# Mutating a nanobody against an MmcQ/YjbR family protein

The surface this nanobody covers is a patch of strands and loops, where aromatic and methionine side chains lie among lysines and arginines. It belongs to an MmcQ/YjbR family DNA-binding protein from a Candidatus Bathyarchaeota archaeon. All the structures and binding outcomes here come from computation, and none has been measured.

Target sequence: MKTTTKKAKLIKIDPRFERVAADYTGDPSVKRGRMFSSENVLSVNGKIFAMLNKGRFVLKLPKERVDQLVSQRLGLNWGPGPRRLMKEWVAIESTKPSWVELAREAYEFVKEPRS

Starting nanobody: QVQLQESGGGLVQAGGSLRLSCAASERISSFNTMGWFRQGPGKEREFAAAIVIELDLTYYADSVKGRFTISRDNDKNTVYLQMNSLKPDDTAVYYCAALPLGHFAYDGNPKDFAYWGQGTQVTVSS

Predicted complex (target, then binder):
């Protein structure tokens, strides 16, 4: 077994994301990874449902749920740029909502087949 | 079979620009990630740039950050690499690569990518 290269870049550990990821270790449809030594991601059946992006907890949720979280000032619409905000993605800014529970919502939303 | 076809390579003077194109034989939404790798003379293939298709998130090797820009056109099933401020060290064969849904590219390792183009030569003269 090779033990090289992990020390070439610092890997930031976020304990709250680790608690989220732990819920899925027994689910073979869920894969955890890092994208380009940067984002920590969780995917189900090939689709990302949760990630850490620039230190923020980002989730894919139904539009209505995203709107609710934003209206409650618990999160912000998320996208790759300020003019590219996505309707079903939210970045969680508050510590009040449970990341574990939100991730479960996102998992169930993304896991369902789309026709 | 998924096919990737690069174009746009050529000879350019240092400081110049080129735009590479990678046309895919199917919709790019069928991939998690598309990207560009390059292989200079006597060197191993190395990561240059990538785009995570669903999220439009982009990543760059440190050696090209600020000079290269990856983008995509869904309607043309094409990913682009705009290369500005080119240096002789950028001379390489540039390869387009893609990763199917359900797979990740952890560190931009070429071994993580499933589909490859044949490459296009970029030569930067001083």
């Amino acid at each position: 077994m090779k033990t090289t290269t992990k020390k070439a870049k610092l890997i930031k550990i976020d304990p709250r994301f680790e608690r989220v990821a732990a819920d899925y270790t027994g689910d073979p449809s869920v894969k955890r990874g890092r994208m380009f030594s940067s984002e920590n991601v969780l995917s189900v059946n090939g689709k990302i449902f949760a990630m850490l992006n620039k230190g923020r907890f980002v989730l894919k949720l139904p539009k209505e749920r995203v709107d609710q979280l934003v209206s409650q000032r618990l999160g912000l619409n998320w996208g790759p740029g300020p003019r590219r905000l996505m309707k079903e993605w939210v970045a969680i800014e508050s510590t009040k909502p449970s990341w574990v529970e939100l991730a479960r919502e996102a998992y169930e939303f993304v896991k369902e087949p789309r026709s | 079979q998924v096919q990737l076809q690069e174009s746009g390579g050529g000879l350019v003077q240092a400081g110049g620009s080129l735009r590479l194109s990678c046309a895919a034989s199917e919709r790019i939404s069928s991939f998690n990630t598309m990207g560009w790798f390059r292989q200079g003379p006597g060197k191993e293939r190395e990561f240059a740039a990538a785009i995570v298709i669903e999220l439009d998130l982009t990543y760059y090797a440190d050696s090209v950050k600020g000079r290269f820009t990856i983008s995509r056109d869904n309607d043309k099933n094409t990913v682009y690499l705009q290369m500005n401020s080119l240096k002789p060290d950028d001379t390489a064969v540039y390869y387009c690569a893609a990763l199917p849904l359900g797979h990740f590219a952890y560190d931009g390792n070429p071994k993580d990518f499933a589909y490859w183009g044949q490459g296009t030569q970029v030569t930067v003269s001083s």

Residues are numbered sequentially along each chain, with no antibody numbering scheme. Each candidate is made from, and compared with, the working design, meaning the best so far.

## L55N/G102N/D107E

Problem: Had the binder carried L55N/G102N/D107E, would it hold the target more firmly?

Solution: No, far less firmly, by prediction. No reliable pose emerges. In the working design, Leu55 in CDR2 sits against the target's Ile48, Met51, Trp78 and Trp89, while in CDR3 the Gly102 backbone hydrogen-bonds to target Lys31 and Asp107 to target Ser37. Polar asparagine seems a poor match for that greasy patch, but any of the mutations could be responsible.

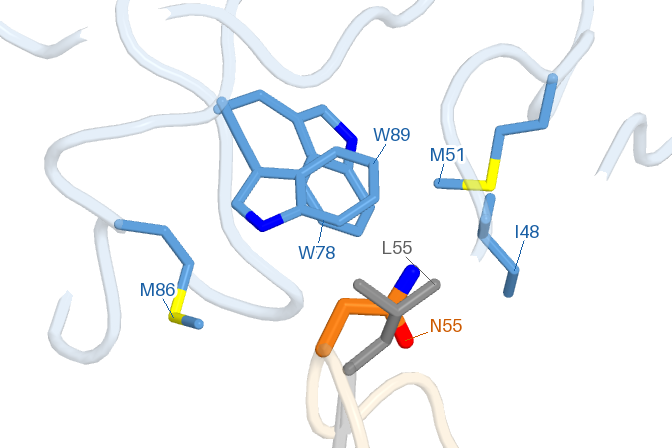
L55N beside target Ile48, Met51, Trp78 and Trp89, with the old side chain gray, the new one orange and target residues blue. In every panel, a dashed line is a polar contact in that particular model; the description keeps to bonds found in a majority of the models.

## L57Y

Problem: Is binding better after L57Y, or not?

Solution: It is predicted to be worse. Leu57 in CDR2 rests on target Trp78. Tyrosine meets target Pro80 instead, and the binder's Asp56 loses touch with that proline. The rigid ring may be unable to settle where leucine does.

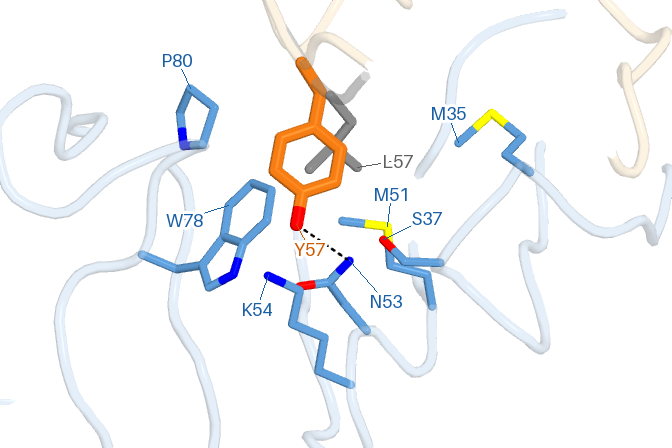
L57Y with target Asn53, Trp78 and Pro80.

## A50Y

Problem: What is the verdict on A50Y?

Solution: Strongly detrimental, in the model. Ala50 in CDR2 touches target Phe36. Tyrosine does too, but the backbone hydrogen bond between binder Ala105 and that phenylalanine disappears. The extra bulk probably crowds a space that the target's ring needs.

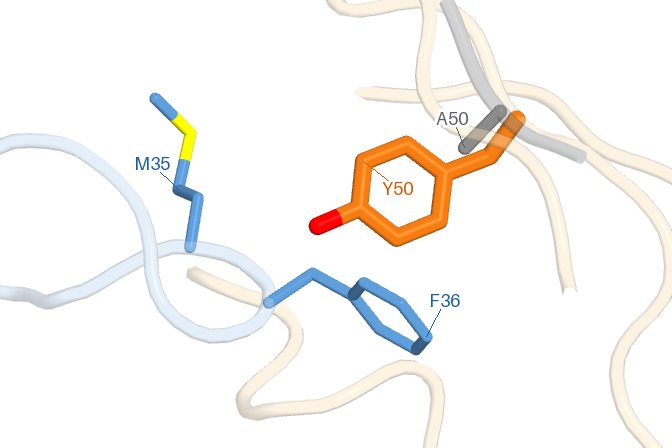
A50Y with target Met35 and Phe36.

## D107F

Problem: How does D107F affect affinity for the target?

Solution: Predicted affinity decreases. The binder's Asp107 hydrogen-bonds to target Ser37, whereas phenylalanine can only lean against it. A small polar serine likely offers little to a large hydrophobic ring.

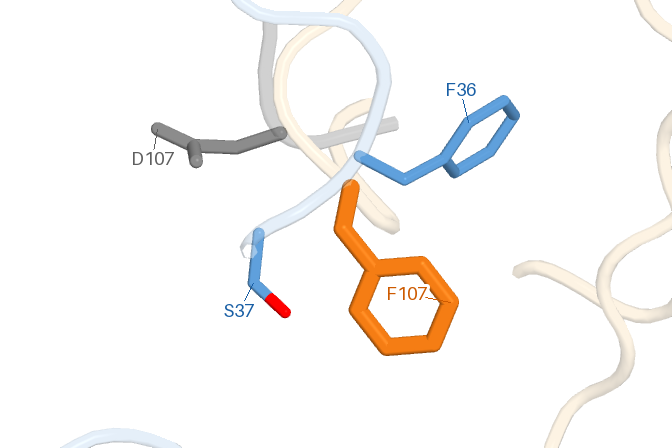
D107F with target Phe36 and Ser37.

## A50S/Y59R/F104I

Problem: Would A50S/Y59R/F104I hurt how this binder sticks?

Solution: Yes, it is predicted to hurt badly, and the model cannot place the binder with confidence. Beforehand, binder Ala50 and Tyr59 both touch target Phe36, the tyrosine also reaches target Glu39, and Phe104 in CDR3 lies on target Met35 and Val41. Losing both aromatic rings plausibly strips away packing, though the separate effects are unknown.

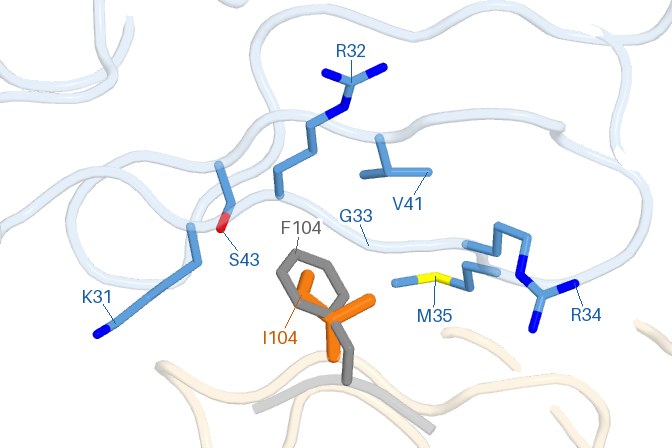
F104I with target Lys31 through Met35, Val41 and Ser43.

## L57A/Y106F/G108M

Problem: True or false: would L57A/Y106F/G108M favor binding over the working design?

Solution: False; it is expected to disfavor binding heavily. In the working design, Leu57 contacts target Trp78, Tyr106 lies along target Gly33 and Arg34 and pairs backbones with target Phe36 and Ser37, and Gly108 grazes that phenylalanine. The candidate has no trustworthy pose, so its contacts cannot tell us which mutation matters.

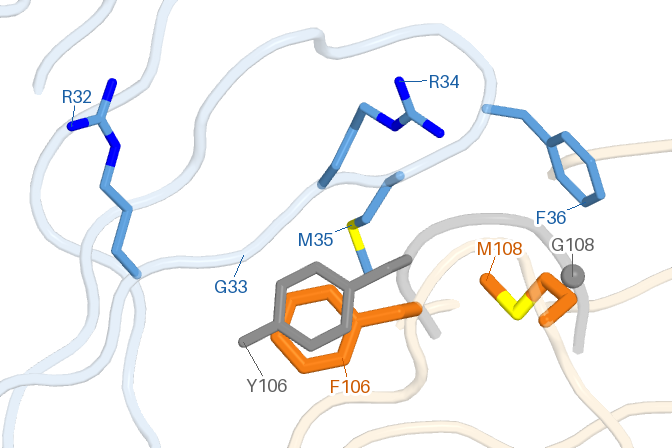
Y106F/G108M with target Arg32 through Phe36.

## G102S

Problem: With G102S, would the binder hold on more firmly?

Solution: No, less firmly, the model says. The hydrogen bond from the binder's Gly102 backbone to target Lys31 goes, and serine finds no lasting partner. Binder Ala105 also loses its backbone bond to target Phe36, and binder Tyr106 its packing against target Arg34. Glycine may permit a CDR3 shape that a side chain disturbs.

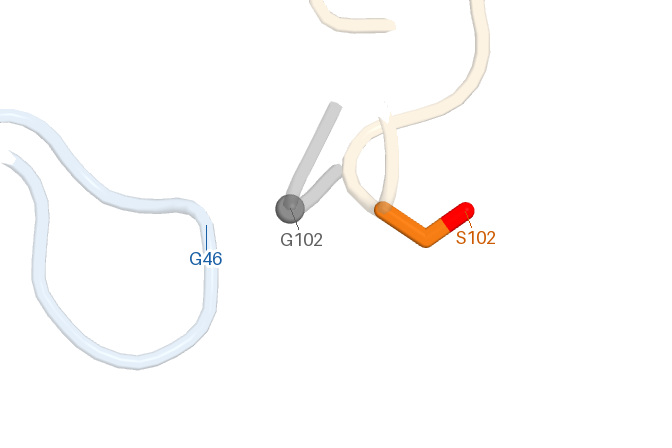
G102S with target Gly46.

## L55F

Problem: Does L55F make binding better, or not?

Solution: It makes predicted binding far worse. Phenylalanine keeps leucine's target partners, Ile48, Met51, Trp78 and Trp89, and adds target Met35 and Met86. Those contacts do not explain the drop. Perhaps the ring fits the hollow poorly even while touching more of it.

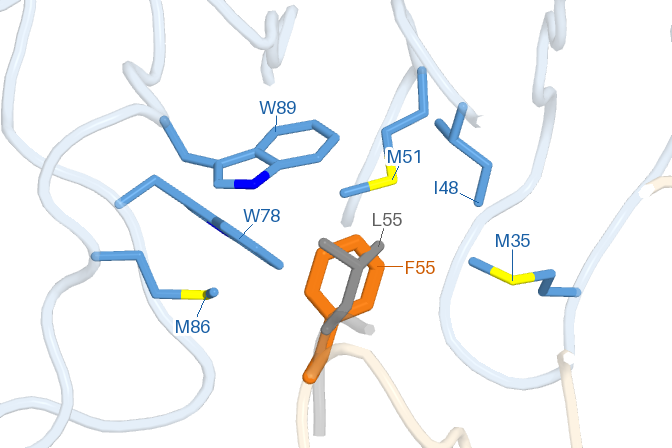
L55F with target Met35, Ile48, Met51, Trp78, Met86 and Trp89.

## L55Q

Problem: What is the verdict on L55Q?

Solution: Detrimental, by prediction. Glutamine keeps target Ile48 and Trp89, hydrogen-bonds to the former's backbone and reaches target Lys47, but leaves target Met51 and Trp78. The pose shifts: binder Glu54 switches its salt bridge from target Lys60 to Lys47, binder Asp56 trades target Pro80 for Arg84, and binder Ala105 loses its backbone bond to target Phe36. The new polar contacts apparently cannot replace leucine's hydrophobic fit.

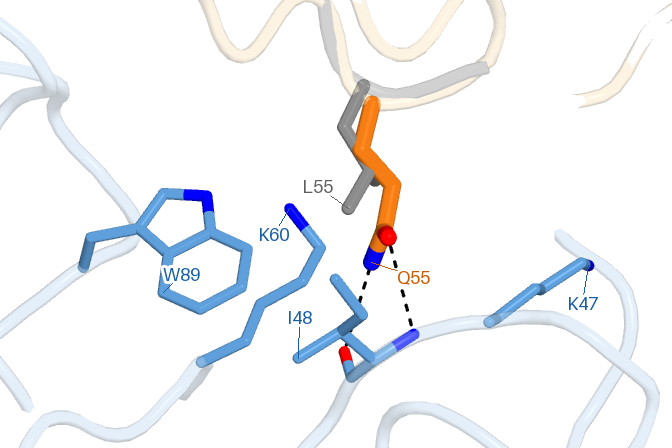
L55Q with target Lys47, Ile48, Lys60 and Trp89, the old binder laid onto the new pose.

## L57E/L101P/Y106N

Problem: What does L57E/L101P/Y106N do to affinity?

Solution: It has no discernible effect on computed affinity. Binder Glu57 keeps target Trp78, adds target Pro80 and hydrogen-bonds to target Asn53. In CDR3, Pro101 rests on target Gly46, which leucine only brushes, while Asn106 exchanges tyrosine's packing and backbone pairing for a hydrogen bond to target Arg34. Binder Glu54 gains packing but loses its salt bridge. Gains and losses may cancel, and the starting sequence remains the working design.

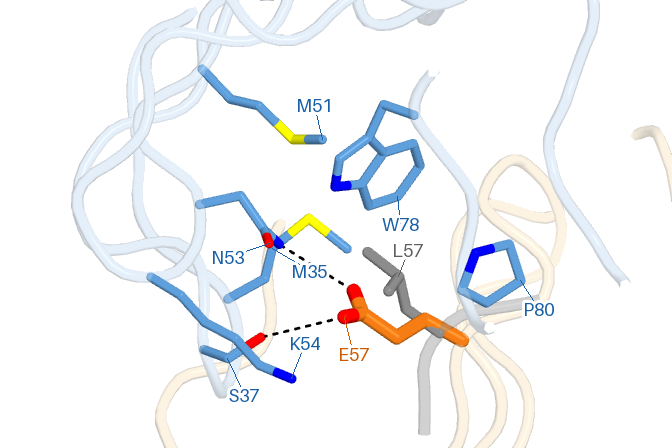
L57E with target Asn53, Trp78 and Pro80.

## L57M/A105S/D107S

Problem: Would L57M/A105S/D107S hurt the binder's grip?

Solution: No, it is actually predicted to help. Binder Met57 spans target Trp78 and Pro80, where leucine reaches just the tryptophan, although binder Asp56 lets go of the proline. In CDR3, Ser105 keeps the backbone bond to target Phe36 without alanine's packing, and Ser107 gives up aspartate's bond to target Ser37.

Binder Tyr59 now hydrogen-bonds to that target serine, binder Phe104 reaches target Arg32, and binder Tyr106 pairs backbones with target Arg34. Flexible methionine and a resettled CDR3 may both contribute, but the credit cannot be divided. All three mutations enter the working design.

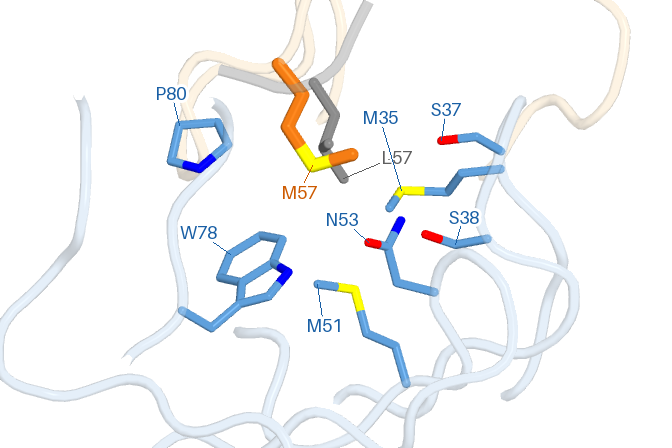
L57M with target Met51, Trp78 and Pro80.

## L55D/Y59A/S105T

Problem: True or false: would L55D/Y59A/S105T favor binding?

Solution: False; modelled binding is far poorer, with no dependable pose. The mutations put a charge where binder Leu55 meets the hydrophobic patch, remove the binder's Tyr59 side chain from target Phe36 and Ser37, and add branching where binder Ser105 pairs with the target backbone. Burying aspartate is usually costly, though its share here is uncertain.

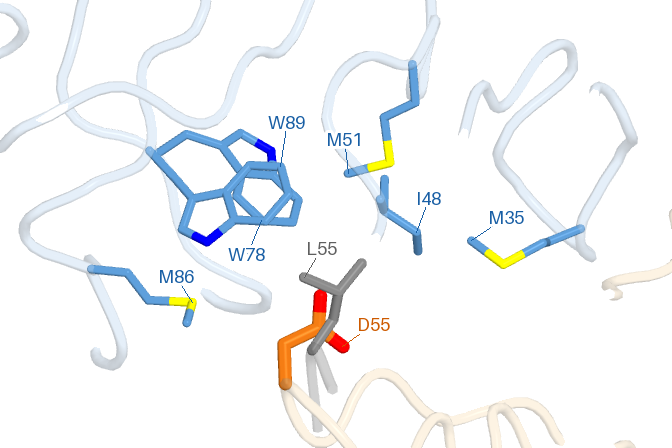
L55D with target Ile48, Met51, Trp78 and Trp89, the candidate laid onto the earlier design's pose.

## E54Q

Problem: Had the binder carried E54Q, would it hold the target more firmly?

Solution: Yes, more firmly, by prediction. In the current working design, Glu54 in CDR2 hydrogen-bonds to the backbone of target Ile48. Glutamine keeps that bond, adds one to the target's Gly46 backbone and nestles against target Lys47 and Ile48, although binder Tyr106 loses its backbone bond to target Arg34. An amide can both donate and accept hydrogen bonds, which probably suits this exposed backbone. E54Q is carried forward.

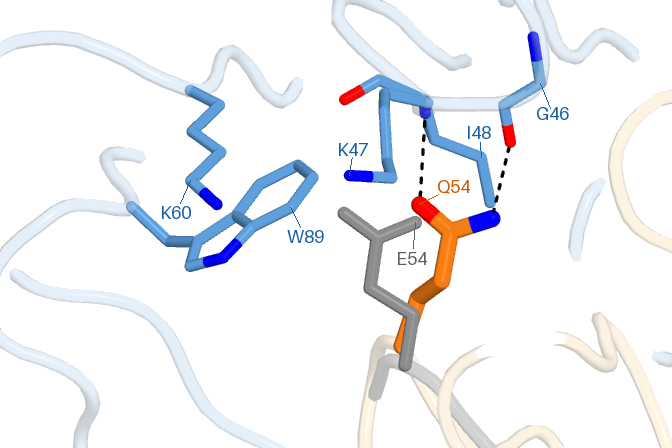
E54Q with target Gly46, Lys47, Ile48 and Lys60.

## Y106M

Problem: Is binding better after Y106M, or not?

Solution: It is worse, as computed. Binder Tyr106 now hydrogen-bonds to target Arg34 and Glu39. Methionine preserves the packing on that arginine and the backbone bond to target Phe36, but loses those polar links, which may explain the decline. Binder Phe104 also parts from target Lys31.

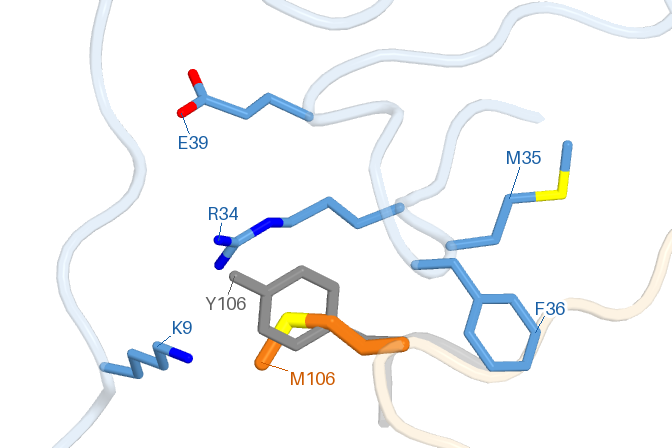
Y106M with target Arg34, Phe36 and Glu39.

## Y106I

Problem: What is the verdict on Y106I?

Solution: Detrimental, in the model. Isoleucine still touches target Arg34 and pairs backbones with target Phe36, but tyrosine's hydrogen bonds to target Arg34 and Glu39 vanish, and binder Phe104 again leaves target Lys31. Hydrophobic contact alone seems insufficient here.

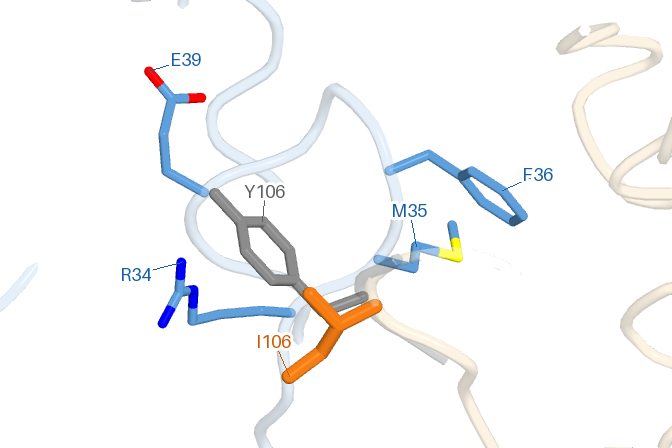
Y106I with target Arg34, Met35, Phe36 and Glu39.

## Y106F

Problem: How does Y106F affect affinity?

Solution: Expected affinity decreases. Only the hydroxyl is removed, and the side-chain hydrogen bonds to target Arg34 and Glu39 go with it. The ring moves onto target Met35 and Phe36, a backbone bond to target Arg34 forms, and binder Phe104 gains packing. However, binder Ala50 and Val52 lose target Phe36, and binder Tyr59 loses its bond to target Ser37. The hydroxyl may help keep this whole region aligned.

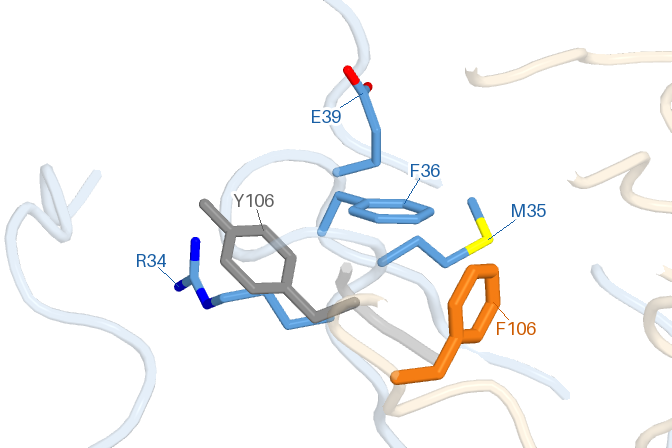
Y106F with target Arg34, Met35, Phe36 and Glu39.

## L101I

Problem: Would L101I hurt how the binder sticks?

Solution: Yes, it is predicted to hurt. Both side chains touch target Gly46, so the direct contact explains little. Nearby, binder Phe104 swaps target Lys31 for Ile48, suggesting that branching close to the backbone nudges CDR3.

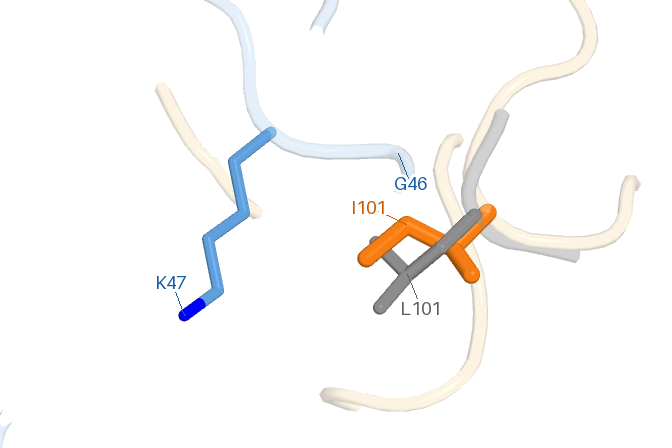
L101I with target Gly46 and Lys47.

## S29E/F31L/Y106I

Problem: True or false: would S29E/F31L/Y106I favor binding over the working design?

Solution: False; predicted binding falls steeply. Binder positions 29 and 31, in CDR1, make no stable target contact before or after. Binder Ile106 retains only the backbone bond to target Phe36, binder Tyr59 leaves target Ser37, and binder Phe104 shifts from target Lys31 to Ser43 and Ile48. Since Y106I alone costs less, the CDR1 mutations may add indirect harm, perhaps through loop shape.

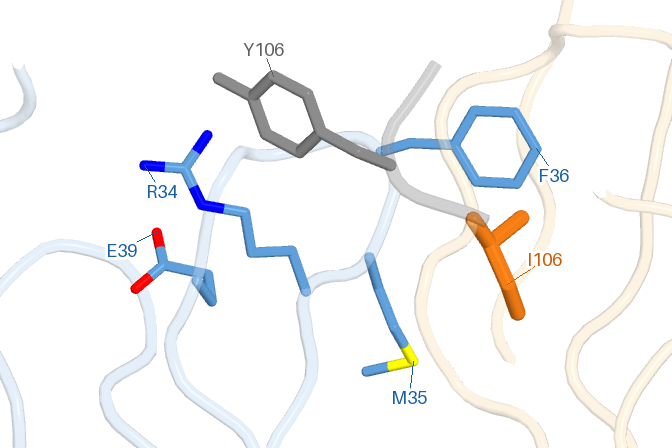
Y106I with target Arg34, Phe36 and Glu39.

## What this target wants from a binder

The best design carries E54Q/L57M/A105S/D107S. It is predicted to bind far better than the starting nanobody, and its interface is modelled with confidence.

Final sequence: QVQLQESGGGLVQAGGSLRLSCAASERISSFNTMGWFRQGPGKEREFAAAIVIQLDMTYYADSVKGRFTISRDNDKNTVYLQMNSLKPDDTAVYYCAALPLGHFSYSGNPKDFAYWGQGTQVTVSS

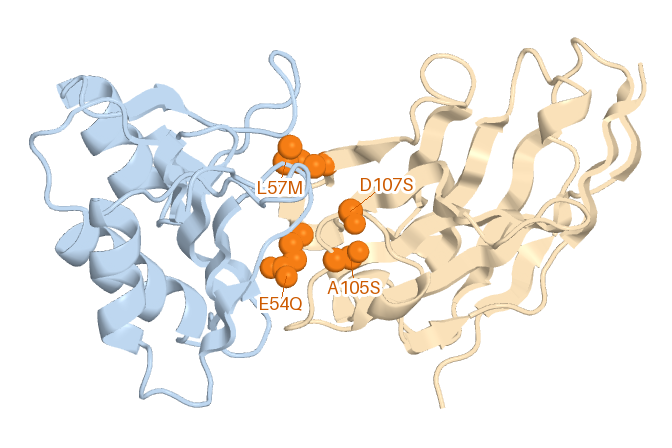
The whole final complex, with the target pale blue, the binder pale orange and the side chains that differ from the start as orange spheres.

In CDR2, the predictions favor leucine at binder position 55, against target Ile48, Met51, Trp78 and Trp89. Both a larger ring and a polar amide do worse there. Beside it they prefer glutamine to glutamate at 54, bonding to the backbone of target Gly46 and Ile48. Methionine at 57 spans target Trp78 and Pro80, though its support comes only together with the serines at 105 and 107. Binder Asp56 adds a salt bridge to target Arg84.

Around target Phe36, the favored arrangement is a cradle of binder Phe47, Val52, Tyr59 and a small Ala50. CDR3 runs alongside, with Ser105 and Tyr106 bonding to that phenylalanine's backbone and Phe104 covering target Lys31 to Gly33, Met35 and Val41. Tyrosine at 106, reaching target Arg34 and Glu39, beats every single replacement tried. Asparagine, which can also hydrogen-bond, appears only in a neutral combination.

The predictions argue against aromatic bulk at binder positions 50, 55, 57 and 107, and against purely hydrophobic side chains at 106. They also favor keeping the binder's Leu101 and Gly102, where even small changes disturb contacts farther along the loop.